# Substitution analysis of a minibinder against a lipoyl-binding domain

The starting design is a 74-residue helical minibinder. Its target is the lipoyl-binding domain of the dihydrolipoyllysine-residue succinyltransferase component of the 2-oxoglutarate dehydrogenase complex from Buchnera aphidicola subsp. Acyrthosiphon pisum.

Target sequence: KINILVPDLPESISDATVVKWHKKIGDTVHCDDNIVDIETDKVMLEVSSPCDGILQSILEKEGKVVISQQTLGEIN

Starting design: SRRRDYERWIVALRRYAPQMAPISPYVHRYLRRLANFTQEALNEGNVSDSEYTFIMMQYGKVRRRALRLLAAAQ

Predicted starting complex, target first:
Amino acid sequence: KINILVPDLPESISDATVVKWHKKIGDTVHCDDNIVDIETDKVMLEVSSPCDGILQSILEKEGKVVISQQTLGEIN
Amino acid sequence: SRRRDYERWIVALRRYAPQMAPISPYVHRYLRRLANFTQEALNEGNVSDSEYTFIMMQYGKVRRRALRLLAAAQ
Repeated sequence: KINILVPDLPESISDATVVKWHKKIGDTVHCDDNIVDIETDKVMLEVSSPCDGILQSILEKEGKVVISQQTLGEIN
Repeated sequence: SRRRDYERWIVALRRYAPQMAPISPYVHRYLRRLANFTQEALNEGNVSDSEYTFIMMQYGKVRRRALRLLAAAQ
């Protein structure tokens, strides 16, 4: 399994909120697909799939506050 | 230099943003907010490794998405 992580956030950004999952559990994903969007008060972020696979789990749903390097989901 | 990179990225983001408005309001907003974030870093002289790497990675991602949307809308 491969984890989908919140990217490293700089010190100027303390946390983010999950906005939209673009894939659902069971969907095929390809490397660099936009899987989930997150946002902060300053910037919006695309979180891309690190690999080809199938979205196995969504660990943080839309609306959840997340921090740098937090696991958002899993790809198998 | 990192400041020169910021300047180039801001120009590109601001060039793409109005083209995205009729195509994807979401990507339009993304481009504008990243341009503003990068401008703030430039104004403050924040060229730390974490800030620069973050901006560089986000620029690459949104630029690719904007270019794909523009190509599809041709």

All structures and binding effects described here are computed predictions, not experimental observations.

The binder's second and third helices lie across target strands and loops. Its Phe37 and Phe54 cover a hydrophobic patch formed by target Pro10, Ile13, Val43 and Leu45, while its Tyr30 rests along target Met44, Leu45 and Glu46. Polar contacts surround them: binder Tyr26 hydrogen-bonds to target Asp37, and binder Arg33, Glu40 and Arg65 form salt bridges with target Glu39, Lys42 and Glu46, respectively.

Each variant is made from the incumbent, the best binder so far, and compared with it. Substitutions carry forward only when a variant replaces the incumbent.

## 1. Phe54Ala/Lys61Tyr

Introducing Phe54Ala/Lys61Tyr decreases predicted affinity. Originally, Phe54 covers the hydrophobic patch and Lys61 hydrogen-bonds to the backbone of target Glu46. The variant cannot be placed reliably, but alanine would plausibly leave much of the patch uncovered.

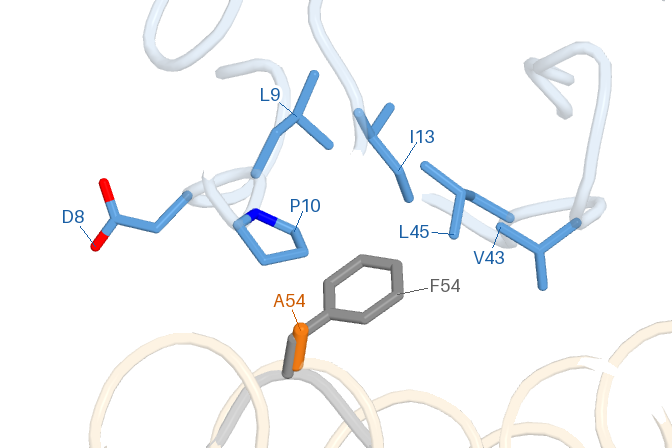
Phe54Ala laid onto the earlier pose, with the old side chain gray, the new orange, and target residues including Pro10, Ile13 and Leu45 blue. Throughout, dashed lines are the polar contacts of just the one model drawn; some don't hold up in repeat predictions, and the text doesn't count them.

## 2. Phe37Tyr/Ser50Ala

With Phe37Tyr/Ser50Ala, modelled binding appears essentially unaffected. Tyrosine keeps the ring's contacts with target Ile13, Lys42 and Val43 and hydrogen-bonds to target Ser12. Binder Glu51 loses its own bond to that serine, perhaps cancelling the gain, and Ala50 gives up a marginal contact with target Pro10.

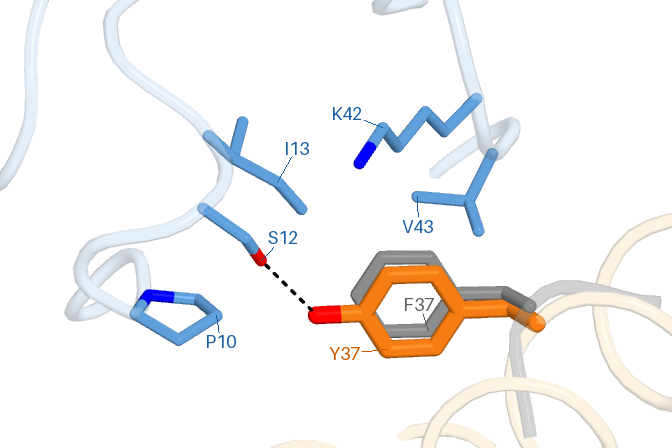
Phe37Tyr beside target Ser12, Ile13, Lys42 and Val43.

## 3. Arg33His/Phe54Tyr

In the Arg33His/Phe54Tyr variant, predicted binding is weaker than in the incumbent. No dependable pose emerges. Histidine is probably too short to reproduce arginine's bonds to target Glu39 and the adjoining backbone, and tyrosine may bring a hydroxyl into nonpolar surroundings.

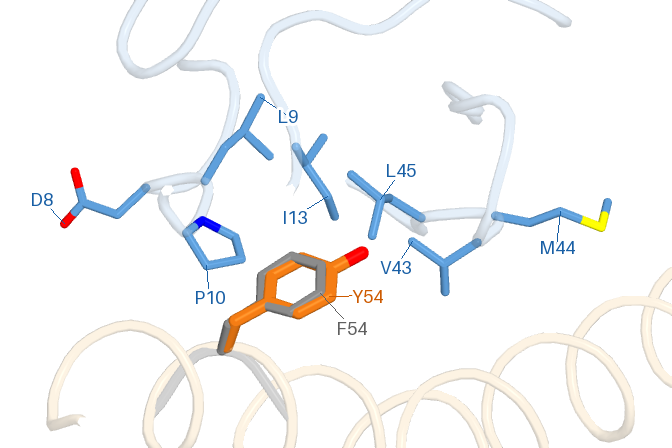
Phe54Tyr laid onto the earlier pose, near target Pro10, Val43 and Leu45.

## 4. Tyr26Arg/Glu40Lys

The computed outcome of Tyr26Arg/Glu40Lys is little change. Arg26 turns a hydrogen bond with target Asp37 into a salt bridge, whereas Lys40 puts a positive charge beside target Lys42, formerly its position's salt-bridge partner. The effects may offset each other.

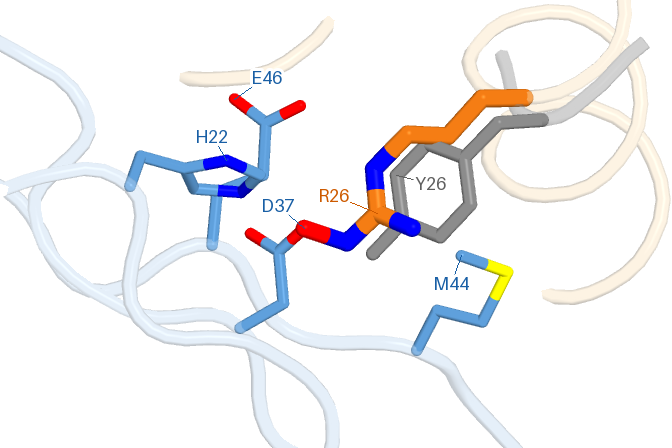
Tyr26Arg beside target Asp37, Met44 and Glu46.

## 5. Leu31Ala/Val47Phe

For Leu31Ala/Val47Phe, binding is expected to hold. Neither binder position, 31 in the second helix or 47 in the following loop, touches the target consistently before or after, which fits the neutral result.

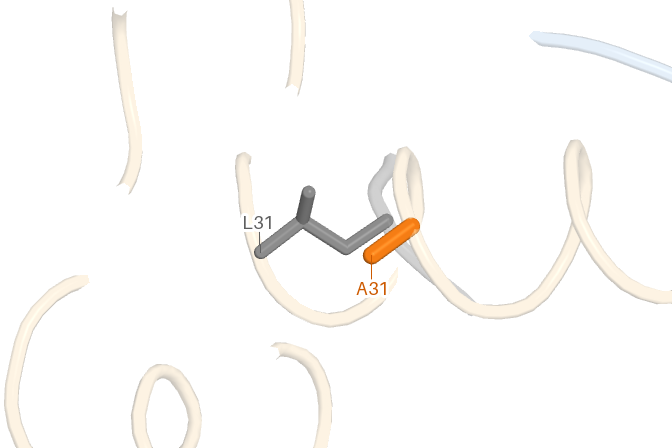
Leu31Ala, with no target residue near enough to draw.

## 6. Phe37Tyr/Ser50Gly

Introducing Phe37Tyr/Ser50Gly leaves predicted affinity about the same. Tyr37 again keeps the ring contacts and bonds to target Ser12, while glycine, like serine, only grazes target Pro10. The added hydroxyl seems tolerated without clear benefit.

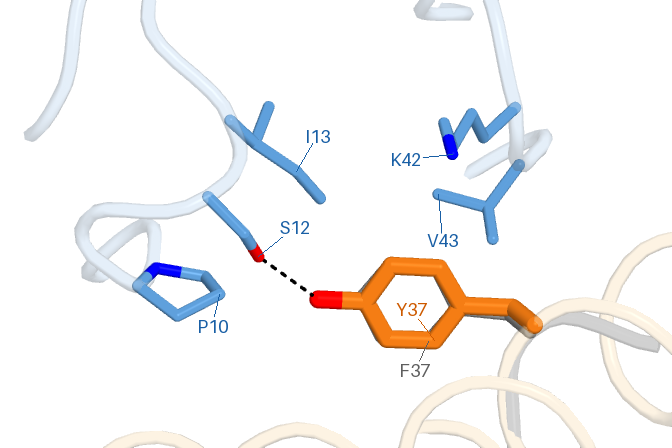
Phe37Tyr near target Pro10, Ser12 and Ile13.

## 7. Tyr26Lys/Val47Phe

With Tyr26Lys/Val47Phe, modelled binding appears greatly enhanced, and this variant becomes the incumbent. Where tyrosine hydrogen-bonded to target Asp37, Lys26 forms salt bridges with both that residue and target Glu46. Binder Arg33 and Ser50 also settle against target Val43 and Pro10, respectively. Phe47 makes no lasting contact and was present in neutral variant 5, so a cation between the carboxylates is the likelier cause.

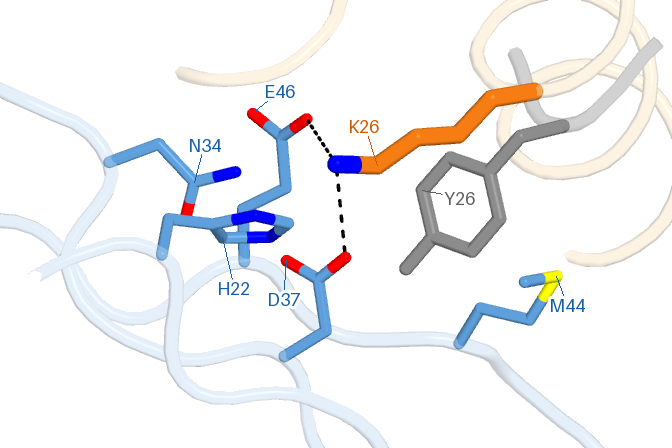
Tyr26Lys beside target Asp37, Met44 and Glu46.

## 8. Arg29Leu/Phe37His

In the Arg29Leu/Phe37His variant, predicted binding is weaker. Leu29 lies against target Met44, which arginine only brushed, but His37 loses target Lys42 while retaining Ile13 and Val43. A smaller, more polar ring probably suits this patch less well.

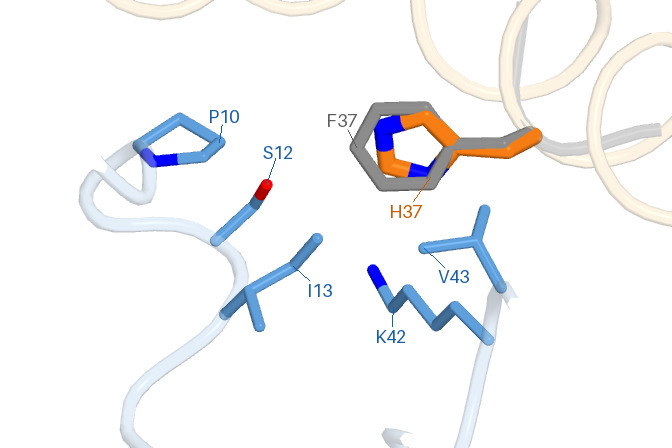
Phe37His beside target Ile13, Lys42 and Val43.

## 9. Arg33Met/Phe54Val

The computed outcome of Arg33Met/Phe54Val is a loss. Methionine cannot supply arginine's salt bridge to target Glu39 or its hydrogen bonds to the target backbone at Thr40, Asp41 and Lys42. Valine reaches only Pro10 of the target patch. Binder Gln58 gains a backbone bond to target Glu46, but binder Lys26 loses its bridge there.

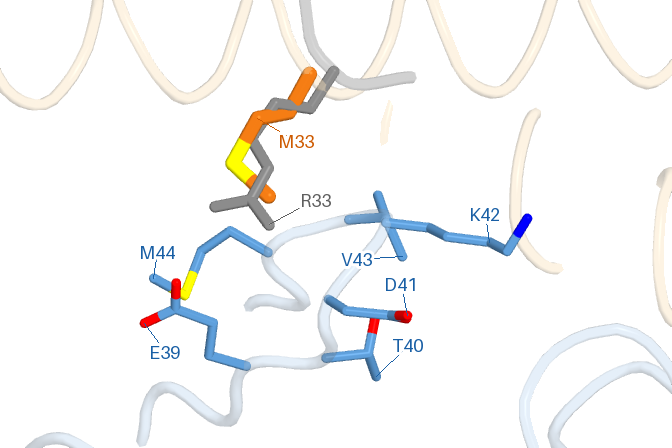
Arg33Met beside target Glu39 through Met44.

## 10. Arg65Tyr/Arg68Asn

The Arg65Tyr/Arg68Asn variant is predicted to associate far less readily than the incumbent. On the third helix, Tyr65 replaces the salt bridge to target Glu46 with a hydrogen bond and packing, while position 68 remains out of regular contact. Removing positive charge near an acidic surface may explain the cost.

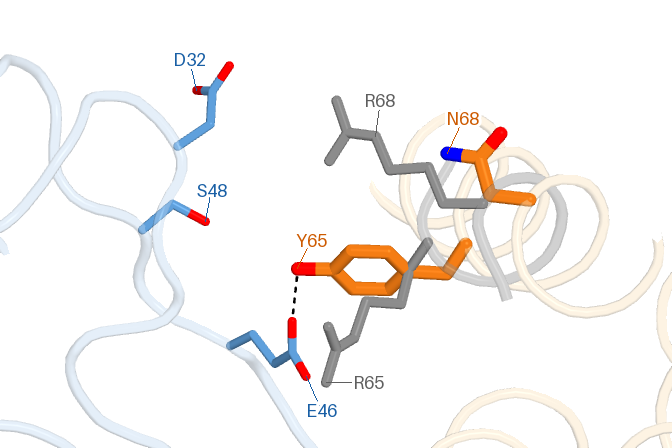
Arg65Tyr/Arg68Asn with target Asp32, Glu46 and Ser48.

## 11. Phe37His/Arg65Lys

For Phe37His/Arg65Lys, binding is expected to fall sharply. The original residues engage the hydrophobic patch and target Glu46, but the variant's pose is too uncertain to assign new contacts. Lysine preserves the charge, which casts suspicion on histidine without isolating it.

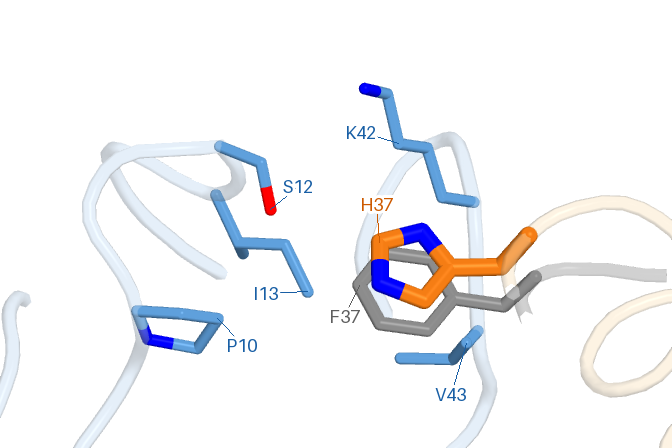
Phe37His near target Ser12, Ile13 and Val43.

## 12. Phe37Met/Glu51Leu

Introducing Phe37Met/Glu51Leu greatly decreases predicted affinity. The binder gives up both the ring against target Ile13 and Val43 and the carboxylate that bonds to target Ser12. Either could matter, and no trustworthy pose distinguishes them.

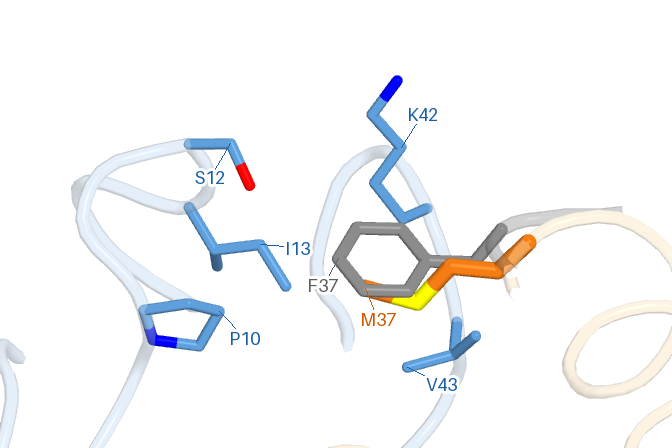
Phe37Met near target Ile13, Lys42 and Val43.

## 13. Ser50Asp/Glu51Tyr

With Ser50Asp/Glu51Tyr, modelled binding appears diminished. Contacts with target Pro10 and Ser12 persist, and new hydrogen bonds reach the target backbone at Glu11 and Ser12. However, binder Asp50 sits near the negative charge of target Glu11, and repulsion may outweigh those additions.

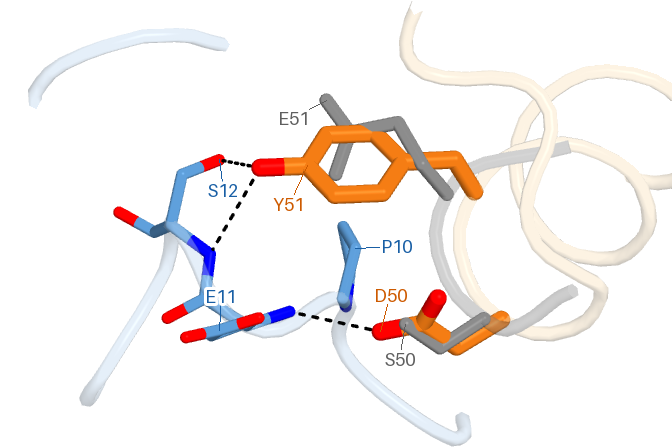
Ser50Asp/Glu51Tyr beside target Pro10, Glu11 and Ser12.

## 14. Lys26Arg/Lys61His

In the Lys26Arg/Lys61His variant, predicted binding is about as strong as in the incumbent. Arg26 preserves the bridges to target Asp37 and Glu46, suggesting that either cation serves. His61 bonds to the side chain of target Glu46 instead of its backbone.

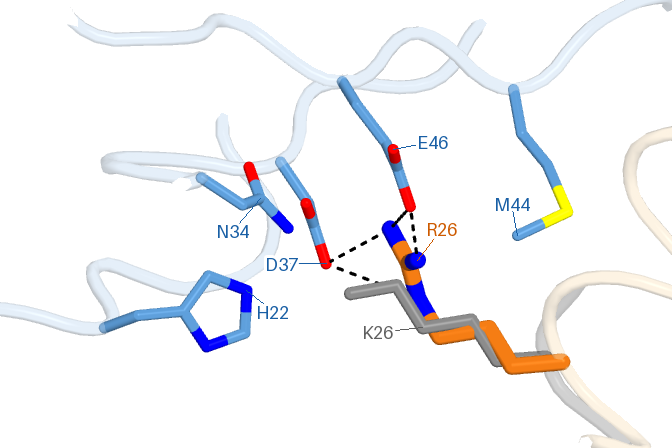
Lys26Arg beside target Asp37, Met44 and Glu46.

## 15. Arg29Lys/Phe37Arg

The computed outcome of Arg29Lys/Phe37Arg is a large loss. The complex cannot be modelled with confidence. Lys29 is a conservative change at a marginal contact, so the likelier burden is Arg37, a cation where phenylalanine met the target's hydrophobic patch and Lys42.

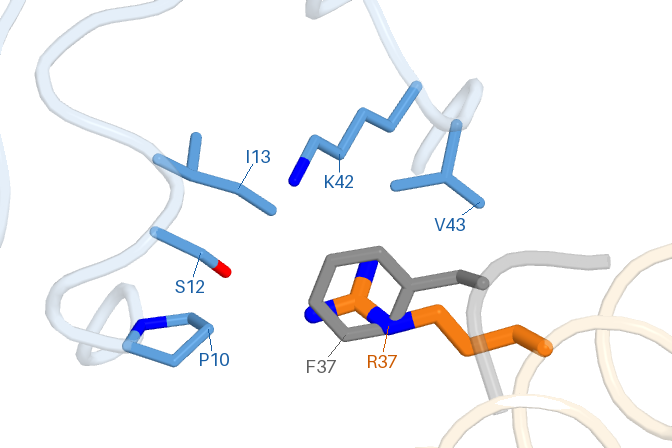
Phe37Arg near target Ile13, Lys42 and Val43.

## 16. Phe37Leu/Arg65Asn

The Phe37Leu/Arg65Asn variant is predicted to associate less readily. Leu37 retains only target Lys42, Asn65 no longer reaches target Glu46, and binder Tyr30, Arg33 and Ser50 each lose some packing. The smaller side chains seem to loosen the wider interface.

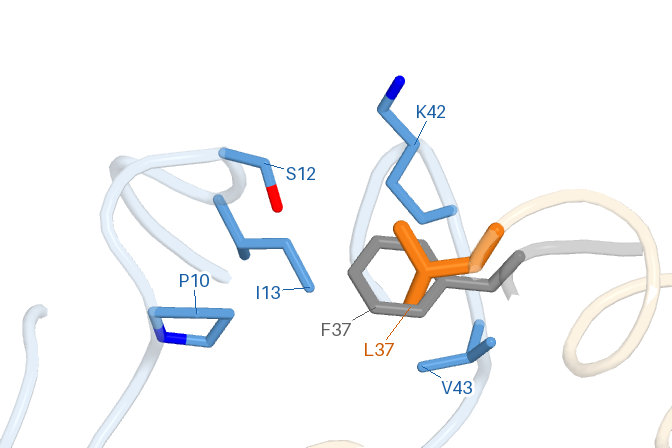
Phe37Leu near target Ile13, Lys42 and Val43.

## 17. Trp9Lys/Tyr30Ile

For Trp9Lys/Tyr30Ile, binding is expected to rise substantially, and this variant becomes the incumbent. Ile30 keeps target Met44 and Glu46 but releases Leu45. Binder Lys26 gains packing against target Asp37 and Met44, while binder Arg33 leaves that methionine. The compact isoleucine may let the second helix seat better. Position 9, in the first helix, has no stable target contact before or after, but could contribute through charge or folding.

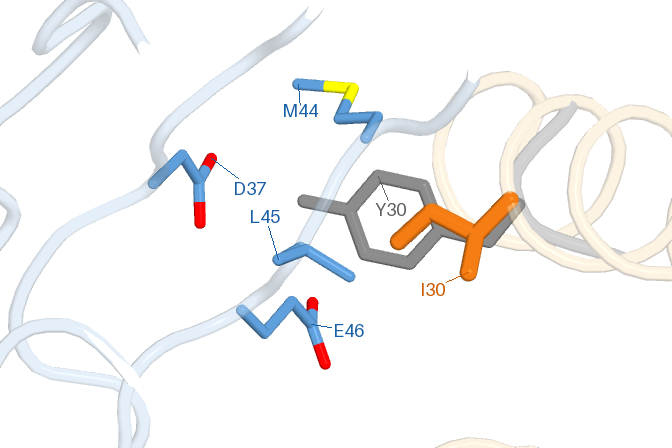
Tyr30Ile beside target Asp37, Met44, Leu45 and Glu46.

## 18. Arg33Glu/Phe54Val

Introducing Arg33Glu/Phe54Val greatly decreases predicted affinity. Charge reversal removes the bonds to target Glu39 and the adjoining loop, and valine again touches only target Pro10. New links, including binder Arg29 to target Glu39 and binder Glu33 to the target Met44 backbone, apparently cannot compensate.

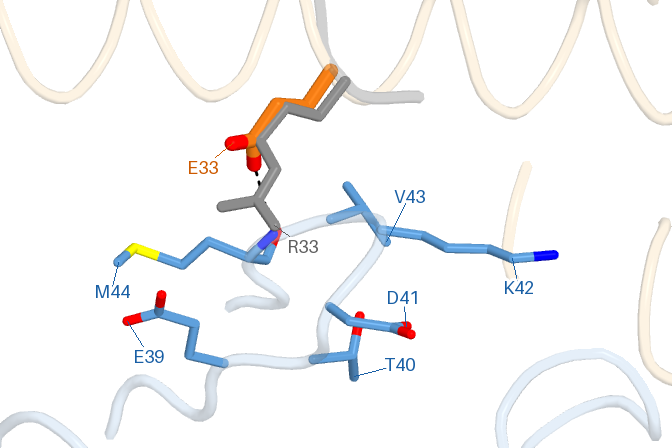
Arg33Glu beside target Glu39 through Met44.

## 19. Arg29Leu/Phe54Trp

With Arg29Leu/Phe54Trp, modelled binding appears diminished. Leu29 again meets target Met44, and Trp54 keeps the patch contacts while bonding to the backbone of target Asp8. Binder Arg33, however, loses its backbone bonds to target Thr40, Asp41 and Lys42, perhaps because the larger ring shifts the binder.

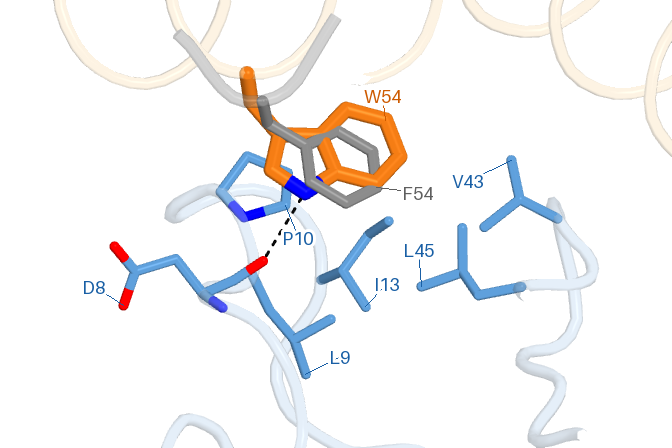
Phe54Trp beside target Asp8, Pro10, Ile13 and Leu45.

## The final design and the target's preferences

The best design is variant 17, which carries Trp9Lys/Tyr26Lys/Tyr30Ile/Val47Phe. It has a confidently modelled interface and is predicted to bind far better than the start.

Final design: SRRRDYERKIVALRRYAPQMAPISPKVHRILRRLANFTQEALNEGNFSDSEYTFIMMQYGKVRRRALRLLAAAQ

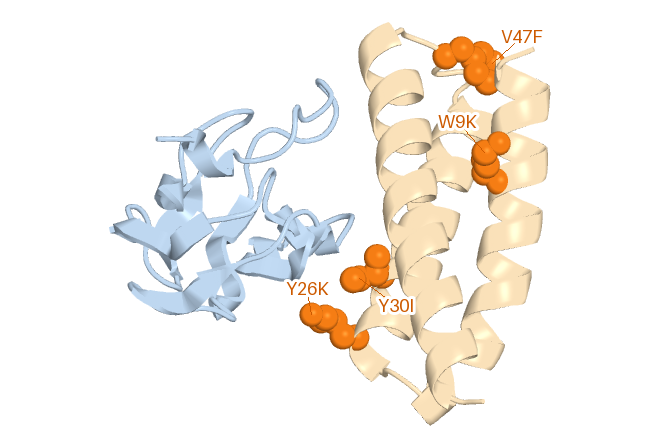
The final complex, with the target pale blue, the binder pale orange and the Trp9Lys/Tyr26Lys/Tyr30Ile/Val47Phe side chains as orange spheres.

Because substitutions came in pairs, preferences at single positions remain inferences. The predictions favor an aromatic centre: phenylalanine at binder position 54 over target Leu9, Pro10, Ile13, Val43 and Leu45, with phenylalanine or tyrosine at 37 beside it. Isoleucine suits binder position 30, against target Met44.

Around this centre they favor long cationic side chains: lysine or arginine at 26 between target Asp37 and Glu46, arginine at 33 for target Glu39 and the loop backbone, and arginine at 65 for target Glu46. They disfavor shrinking or charging the central rings, enlarging position 54, removing those cations, and placing like charges near target Glu11 or, less certainly, Lys42. Extra hydrogen bonds do not appear to repay such losses.